Designing a minibinder for a bacterial polyketide cyclase/dehydrase

The target, a bacterial polyketide cyclase/dehydrase: MKFENSVIINQPVHNVFDFVTNLNNNTKWQTDILELAMTSEGRFGPGSTYRCVNRFMGQRIETEGVITDYVPDQTCSFRITSGTMTGESNFFFEAVGGATKFTTTANLDLRYFKMGKIFVKRKIYKQLKNDMLQLKKILENGKNTLLRFDGI

The starting design, a 91-residue minibinder: MSKTEKKLEKIFNKVYDADSEDIEDPSDIAGDLTKLTPDEAEKLYEIAKKGYKKAKKEVKKNPTKKNVARYKRVKLFYEGLEEELIEYAKN

Predicted starting complex, target first:
């Protein structure tokens, strides 16, 4: 089951990429993520593994994944390898006139759900859209905050 | 009316009777639909089909914000159940 969504963020691509690919930030913009931590050692990149705990439909869901592609300021991809929803996800970053087009794509296996998959798909799509709007809000307000935050 | 039918009507009535004039995603209102059996989903679909026809008539007669929102919300719910049953039949 495939998902795609895009947002324009008024920030340079490097700033968006660095924020999104730092696992310490994900709980700030992906509001259903309760915990996200790297489980592998070494630098973040292809082969790095992580554990994620989400709240989804009133339940705690634990997943594991691996980074499958990492191209600075362009792409970060990951495979969800365990949990109720497995699959692939990709982050794409494109410079657009000093701003960034941030695109998320995913292909998720929903076969765990015997009934209600269409409503699960709608909930996931809504959550992904809300997360991208929250990300935009944080990065555009954070730019202003960082530039003026010494008390103004 | 059976206990199952009362349960399914309660689910649908949450969607139909929501008090928002804004368009809402019925998946936020209806609860966890992943717990339905295929038979329950078919019965809920028939309930939603009747409610969709009713909401469509009401918005045509009186296109208030409330009636428009209800029509769109019930339409999304009805169509979602239809798509769910089609998808189930493939597997």
């Amino acid at each position: 089951m495939k998902f795609e969504n895009s947002v324009i963020i008024n920030q340079p691509v490097h700033n968006v990429f660095d924020f999104v690919t730092n696992l310490n930030n994900n709980t700030k913009w992906q509001t259903d993520i309760l915990e996200l931590a790297m489980t592998s050692e070494g630098r973040f990149g292809p082969g790095s593994t992580y554990r994620c705990v989400n709240r989804f439909m009133g339940q705690r869901i634990e997943t594991e994944g691996v980074i499958t592609d990492y191209v600075p300021d362009q792409t970060c991809s990951f495979r969800i390898t365990s949990g109720t929803m497995t699959g692939e996800s990709n982050f794409f970053f494109e410079a657009v006139g000093g701003a960034t087009k941030f695109t998320t794509t995913a292909n998720l296996d929903l076969r765990y759900f015997k009934m209600g998959k269409i409503f699960v798909k709608r909930k996931i799509y809504k959550q992904l859209k809300n997360d991208m709007l929250q990300l935009k809000k944080i990065l555009e307000n954070g730019k202003n905050t960082l530039l003026r935050f010494d008390g103004i | 009316m059976s206990k199952t039918e009362k349960k399914l009507e309660k689910i649908f009535n949450k969607v139909y009777d929501a008090d928002s004039e804004d368009i809402e995603d019925p998946s936020d209102i209806a609860g966890d639909l992943t717990k339905l059996t295929p038979d329950e989903a078919e019965k809920l679909y028939e309930i939603a089909k009747k409610g969709y026809k009713k909401a469509k008539k009401e918005v045509k007669k009186n296109p208030t914000k409330k009636n428009v929102a209800r029509y769109k919300r019930v339409k999304l719910f009805y169509e979602g159940l239809e798509e769910e049953l089609i998808e189930y039949a493939k597997n």

The site centres on a target helix bearing hydrophobic Ile118 and Phe119 and positively charged Lys117, Arg122, Lys123 and Lys126. A loop from Phe113 to Gly116 leads into it, and Met1 and Met57 lie nearby. However plausible, the structures and binding effects described here are computed, not measured. Each candidate is made from and compared with the reference, the best design so far.

1. What does tyrosine in place of Leu33, in binder helix 2, do? Result: predicted binding is much weaker. Leucine packs against the target's Phe119, whereas the candidate has no reliable modelled position on the target. A bulkier, more polar ring may not fit there.

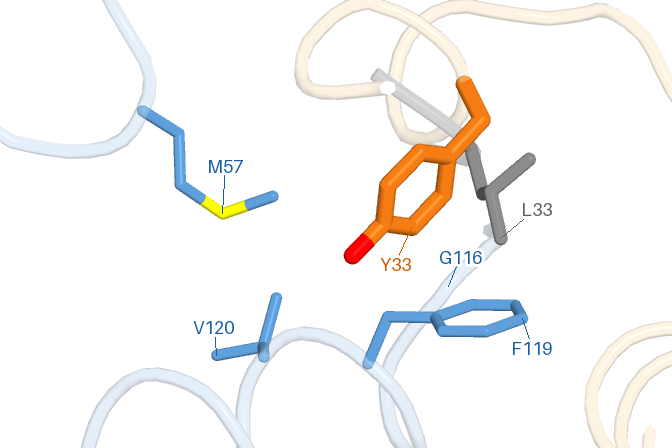
Tyrosine in place of Leu33 near Met57, Gly116, Phe119 and Val120, with the old side chain gray, the new one orange and target residues blue. Throughout, dashed lines are the polar contacts of just the one model drawn; the text follows the consensus of the predictions, so the two can differ.

2. How does lysine in place of Ser27, in a binder loop, fare? Result: the candidate is predicted to bind far worse. Serine rests against the target's Phe119; with lysine, no convincing complex emerges. A long, positive side chain may be unwelcome near the target's Arg122 and Lys123.

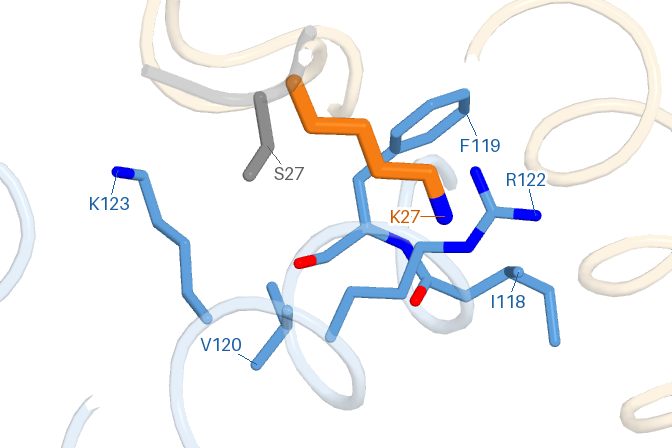
Lysine in place of Ser27, with the target's Phe119, Arg122 and Lys123.

3. What follows from alanine in place of Gly80, in binder helix 4? Result: it is expected to be a weaker binder. Glycine grazes the target's Ile118, Phe119 and Arg122, and alanine grazes only Ile118 and Arg122. So small a change explains little, though a side chain here might hinder close approach.

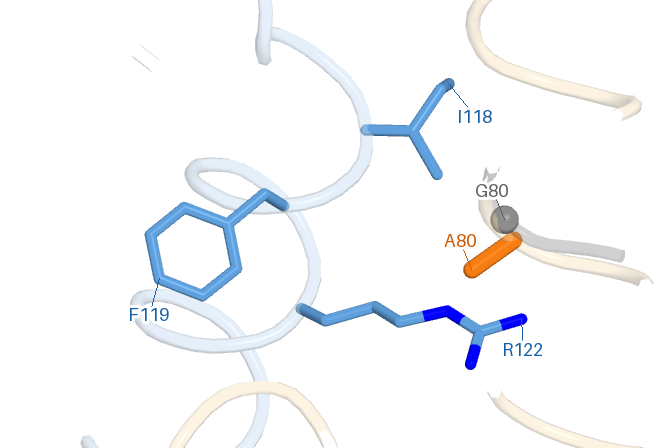
Alanine in place of Gly80, with the target's Ile118, Phe119 and Arg122.

4. What about lysine in place of Asp25, in a binder loop, with phenylalanine in place of Glu87, in helix 4? Result: predicted binding is far weaker. Asp25 lightly touches the target's Arg122 and Lys126, and Glu87 its Lys117; the candidate's placement is uncertain. Losing two acids near positive residues could matter, but the effects cannot be separated.

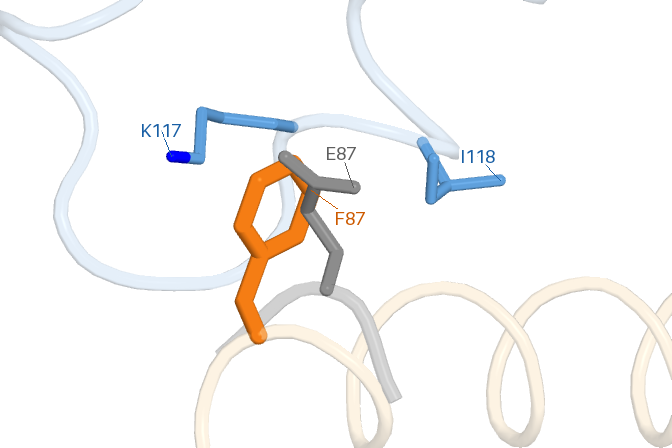
Phenylalanine in place of Glu87, with the target's Lys117 and Ile118.

5. How does the binder respond to histidine in place of Asp28, in helix 2, and aspartate in place of Gly80? Result: it is predicted to bind more weakly. Asp28 forms salt bridges with the target's Lys123 and Lys126, which histidine only brushes. Asp80 packs against Ile118, Phe119 and Arg122 and pairs with that arginine's charge, but the binder's Leu76 loses its backbone hydrogen bond to Arg122. The gains apparently fall short of the losses.

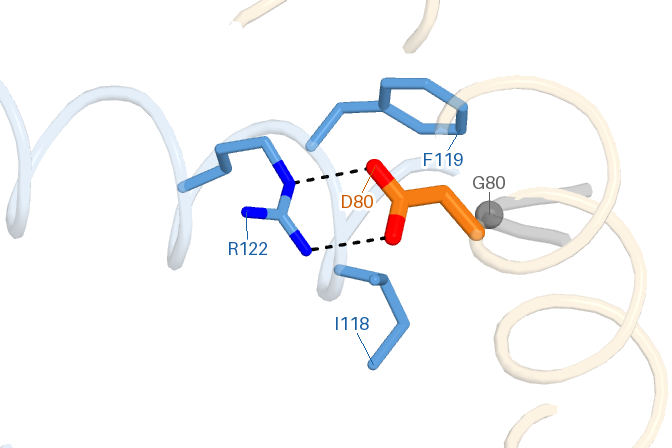
Aspartate in place of Gly80, with the target's Ile118, Phe119 and Arg122.

6. What comes of leucine in place of Glu84, in binder helix 4? Result: the candidate is expected to be a much weaker binder. Glutamate packs against the target's Met115, Gly116 and Ile118 and hydrogen-bonds to the backbone of Gly116, Lys117 and Ile118. It probably caps the target helix, whose first turn exposes backbone NH groups. Leucine's side chain cannot accept such bonds, and no dependable bound arrangement appears.

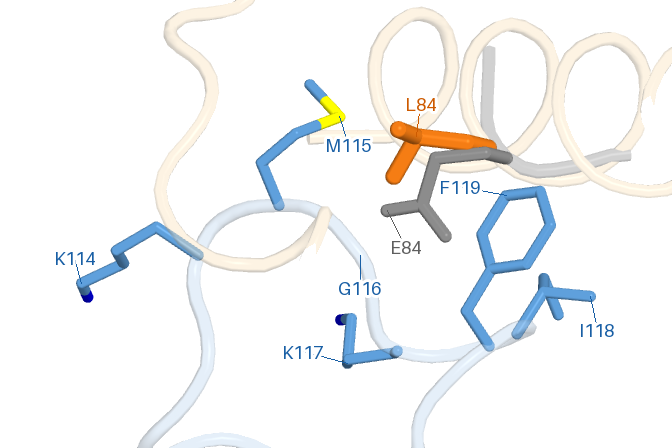
Leucine in place of Glu84, with target residues Lys114 through Phe119.

7. What is the effect of asparagine in place of Asp25? Result: the candidate is predicted to bind worse. Aspartate skims the target's Arg122 and Lys126, while asparagine skims Arg122 and Lys123. The side chains are similar in size, suggesting that negative charge helps here even without close contact.

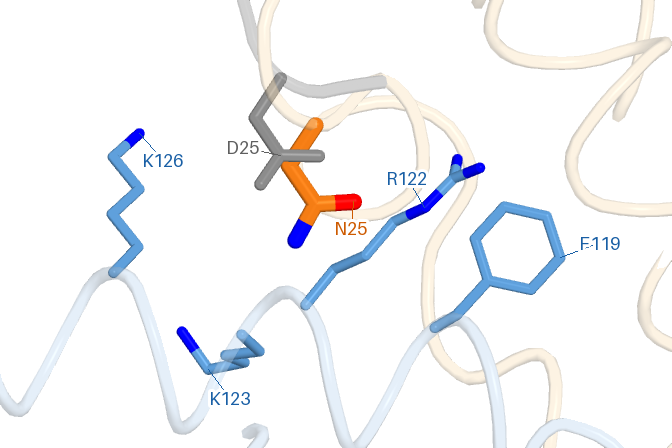
Asparagine in place of Asp25, with the target's Arg122, Lys123 and Lys126.

8. What does asparagine in place of Gly31, in binder helix 2, do? Result: predicted binding is stronger, and this becomes the reference. Glycine makes no consistent target contact, but asparagine packs against the target's Met57. The binder's Thr34 also reaches Met57, and its Ala30 settles against Phe119 and Lys123. The wider contact seems to outweigh Asp28's lost salt bridge with Lys126.

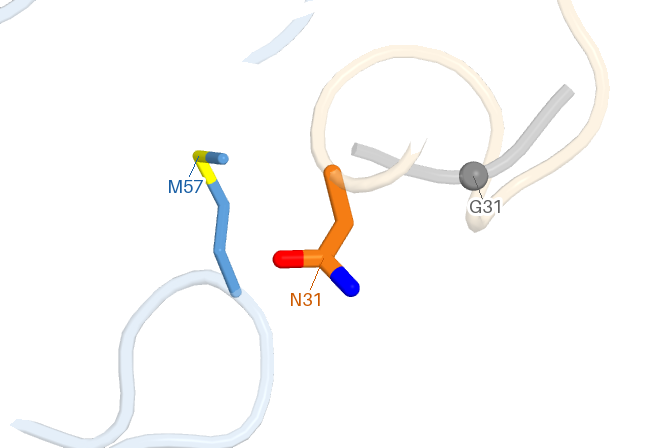
Asparagine in place of Gly31, with the target's Met57.

9. How does aspartate in place of Glu84 fare? Result: the candidate is predicted to bind far more weakly. The shorter acid keeps its packing with the target's Met115 and its backbone bonds to Gly116 and Lys117, but loses hold of Ile118. Binder loop residues gain contacts with Phe119 and Lys126, while Ala30, Thr34 and Pro38 lose theirs with Lys123, Met57 and Met115, respectively. In this setting, the binder seems to shift into a poorer fit.

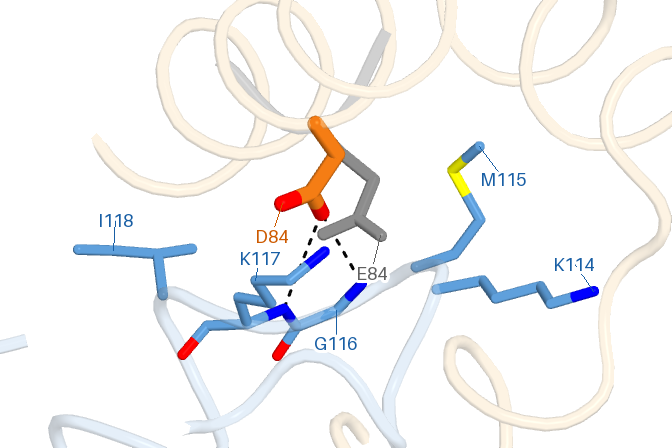
Aspartate in place of Glu84, with target residues Lys114 through Ile118.

10. What happens with alanine in place of Leu81, in binder helix 4? Result: predicted binding is much weaker. Leucine lies against the target's Phe119, and with alanine the binder finds no well-defined position. This reference may depend on that hydrophobic contact.

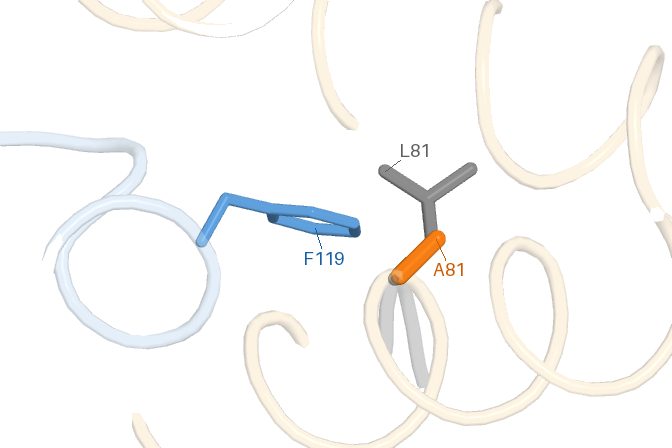
Alanine in place of Leu81, with the target's Phe119.

11. And phenylalanine in place of Leu81, with glutamine in place of Glu84? Result: this is expected to be a far weaker binder. No trustworthy complex replaces the leucine's packing against the target's Phe119 and the glutamate's backbone bonds. The ring may crowd, or the neutral amide may cap the helix poorly; neither is tested alone.

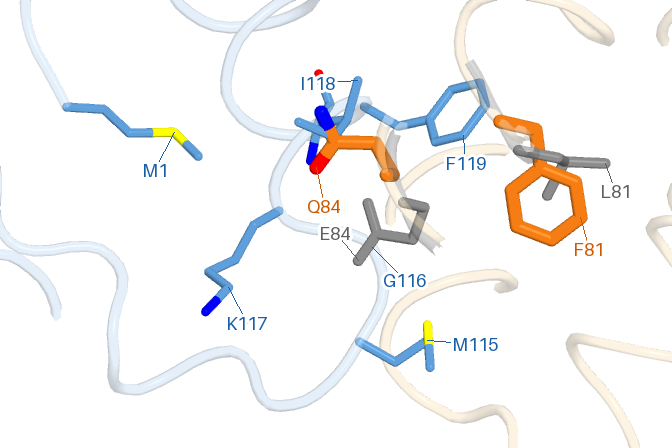
Phenylalanine in place of Leu81 and glutamine in place of Glu84, with target residues Met115 through Phe119.

12. What about aspartate in place of Glu84, with tyrosine in place of Glu87? Result: the candidate is predicted to bind worse. Here Asp84 keeps all the glutamate's contacts. Whereas Glu87 only brushes the target's Ile118, tyrosine packs against Met1 and Lys117. The binder's Asn31 gains a hydrogen bond to the backbone of Met57, but Thr34 leaves Met57 and Ala30 leaves Lys123. The setback is smaller than with Asp84 alone, so tyrosine may partly compensate.

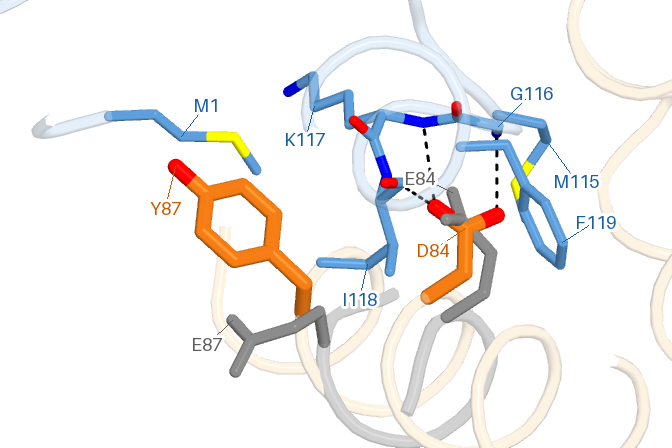
Aspartate in place of Glu84 and tyrosine in place of Glu87, with the target's Met1 and Met115 through Phe119.

13. What follows from glutamate in place of Thr34, in binder helix 2, and arginine in place of Glu84? Result: it is predicted to bind much more weakly, with no credible bound arrangement. Thr34 packs against the target's Met57 and Phe113, awkward neighbours for a charge, and arginine is poorly suited to capping backbone NH groups. Either mutation could be responsible.

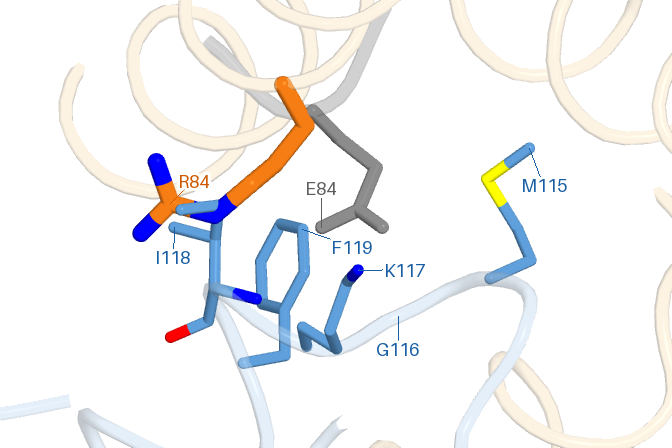
Arginine in place of Glu84, with target residues Met115 through Phe119.

14. How do aspartate in place of Glu24 and aspartate in place of Leu36, both in binder loops, fare? Result: predicted binding is far weaker. In the reference, Glu24 packs and forms a salt bridge with the target's Lys126, and Leu36 grazes Met115. The candidate cannot be placed with confidence. Shorter reach at 24 or a new charge at 36 might be the cause.

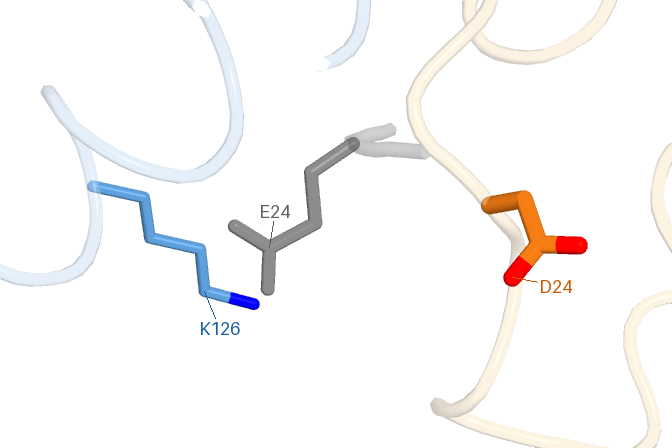
Aspartate in place of Glu24, with the target's Lys126.

15. What comes of phenylalanine in place of Leu76, in binder helix 4, with aspartate in place of Glu84? Result: the candidate is predicted to bind more tightly and becomes the reference. Like leucine, Phe76 packs against the target's Arg122 and bonds to it through the backbone, while Asp84 retains the glutamate's contacts. The binder's Thr34 gains packing with Gly116, and Glu87 with Met1. Since Asp84 alone was unfavorable, Phe76 appears to make the difference in this pair, perhaps because a flat ring suits arginine.

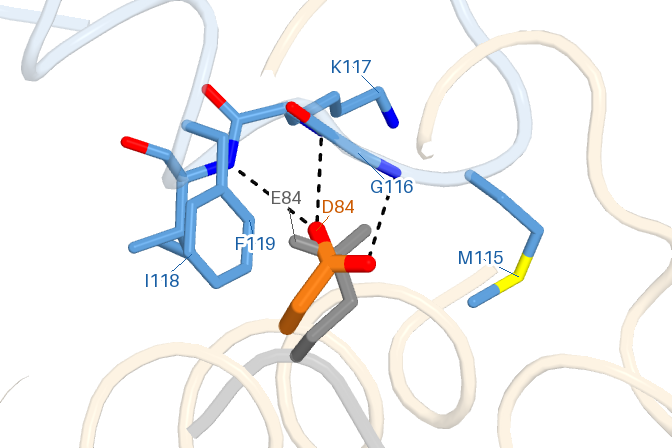
Aspartate in place of Glu84, with target residues Met115 through Phe119.

16. What does alanine in place of Leu81 do in this reference? Result: predicted binding is about the same, and the reference stays. Alanine scarcely reaches the target's Phe119, and the binder's Ala30 loses Lys123. However, its Asn31, Pro38 and Glu87 gain packing with Met57, Lys114 and Lys117, respectively, which may compensate. The contrast with candidate 10 shows how a mutation's effect can depend on its surroundings.

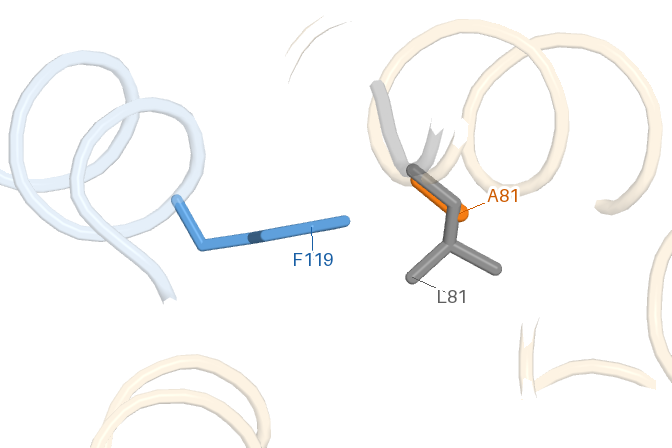
Alanine in place of Leu81, with the target's Phe119.

17. What about alanine in place of Ser27, with lysine in place of Glu42, in binder helix 3? Result: it is expected to be a weaker binder. Ser27 makes a backbone hydrogen bond to the target's Lys123, whereas alanine has no steady contact, nor does either residue at 42. The binder's Glu24 and Asp25 lose their salt bridges, though Asp22 gains one with Lys126. The loop seems to rearrange, but neither mutation can be singled out.

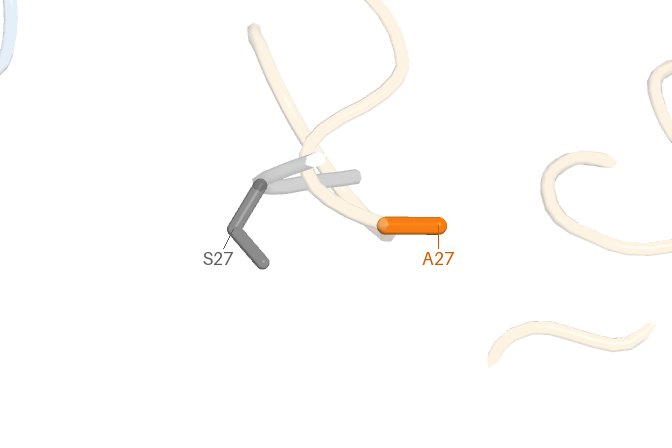
Alanine in place of Ser27, with no target residue close enough to be drawn.

18. What is the effect of phenylalanine in place of Tyr88, in binder helix 4? Result: the candidate is predicted to bind much worse. Both rings pack against the target's Met115, so the local contact offers no explanation. Farther away, the binder's Glu24 and Asp25 lose their salt bridges to Lys126 and Arg122, while Asp22 picks up Arg122. Removing the hydroxyl may alter how the whole binder sits.

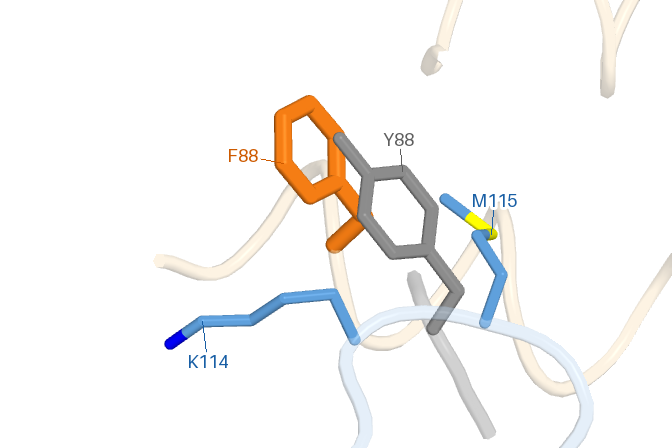
Phenylalanine in place of Tyr88, with the target's Lys114 and Met115.

The best design is candidate 15, carrying Asn31, Phe76 and Asp84. It has a confidently modelled interface and is predicted to bind far better than the start.

Its sequence: MSKTEKKLEKIFNKVYDADSEDIEDPSDIANDLTKLTPDEAEKLYEIAKKGYKKAKKEVKKNPTKKNVARYKRVKFFYEGLEEDLIEYAKN

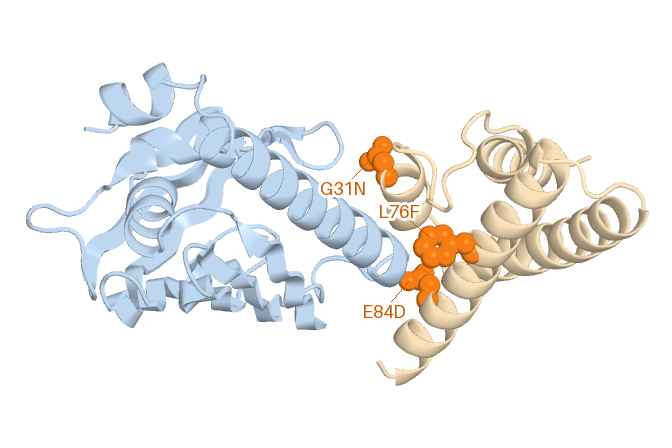
The final complex, with the target pale blue, the binder pale orange and the side chains that differ from the start as orange spheres.

The predictions favor hydrophobic packing around the target's Phe119, supplied by the binder's Ala30, Leu33, Phe77 and Leu81, though the last can shrink in the final design. Pro38 and Tyr88 cover Met115, and Thr34 meets Met57, Phe113 and Gly116. Asparagine is preferred to glycine at 31, even though its contact with Met57 comes and goes.

They also favor an acid at binder position 84 to cap the target helix: glutamate, or aspartate when accompanied by Phe76 against Arg122. The target's positive Arg122, Lys123 and Lys126 suit a binder loop with acidic Glu24 and Asp25 and a small, polar Ser27. On these predictions, avoid removing the acid at 25 or 84, and avoid lysine at 27, tyrosine at 33, alanine at 80 and phenylalanine at 88.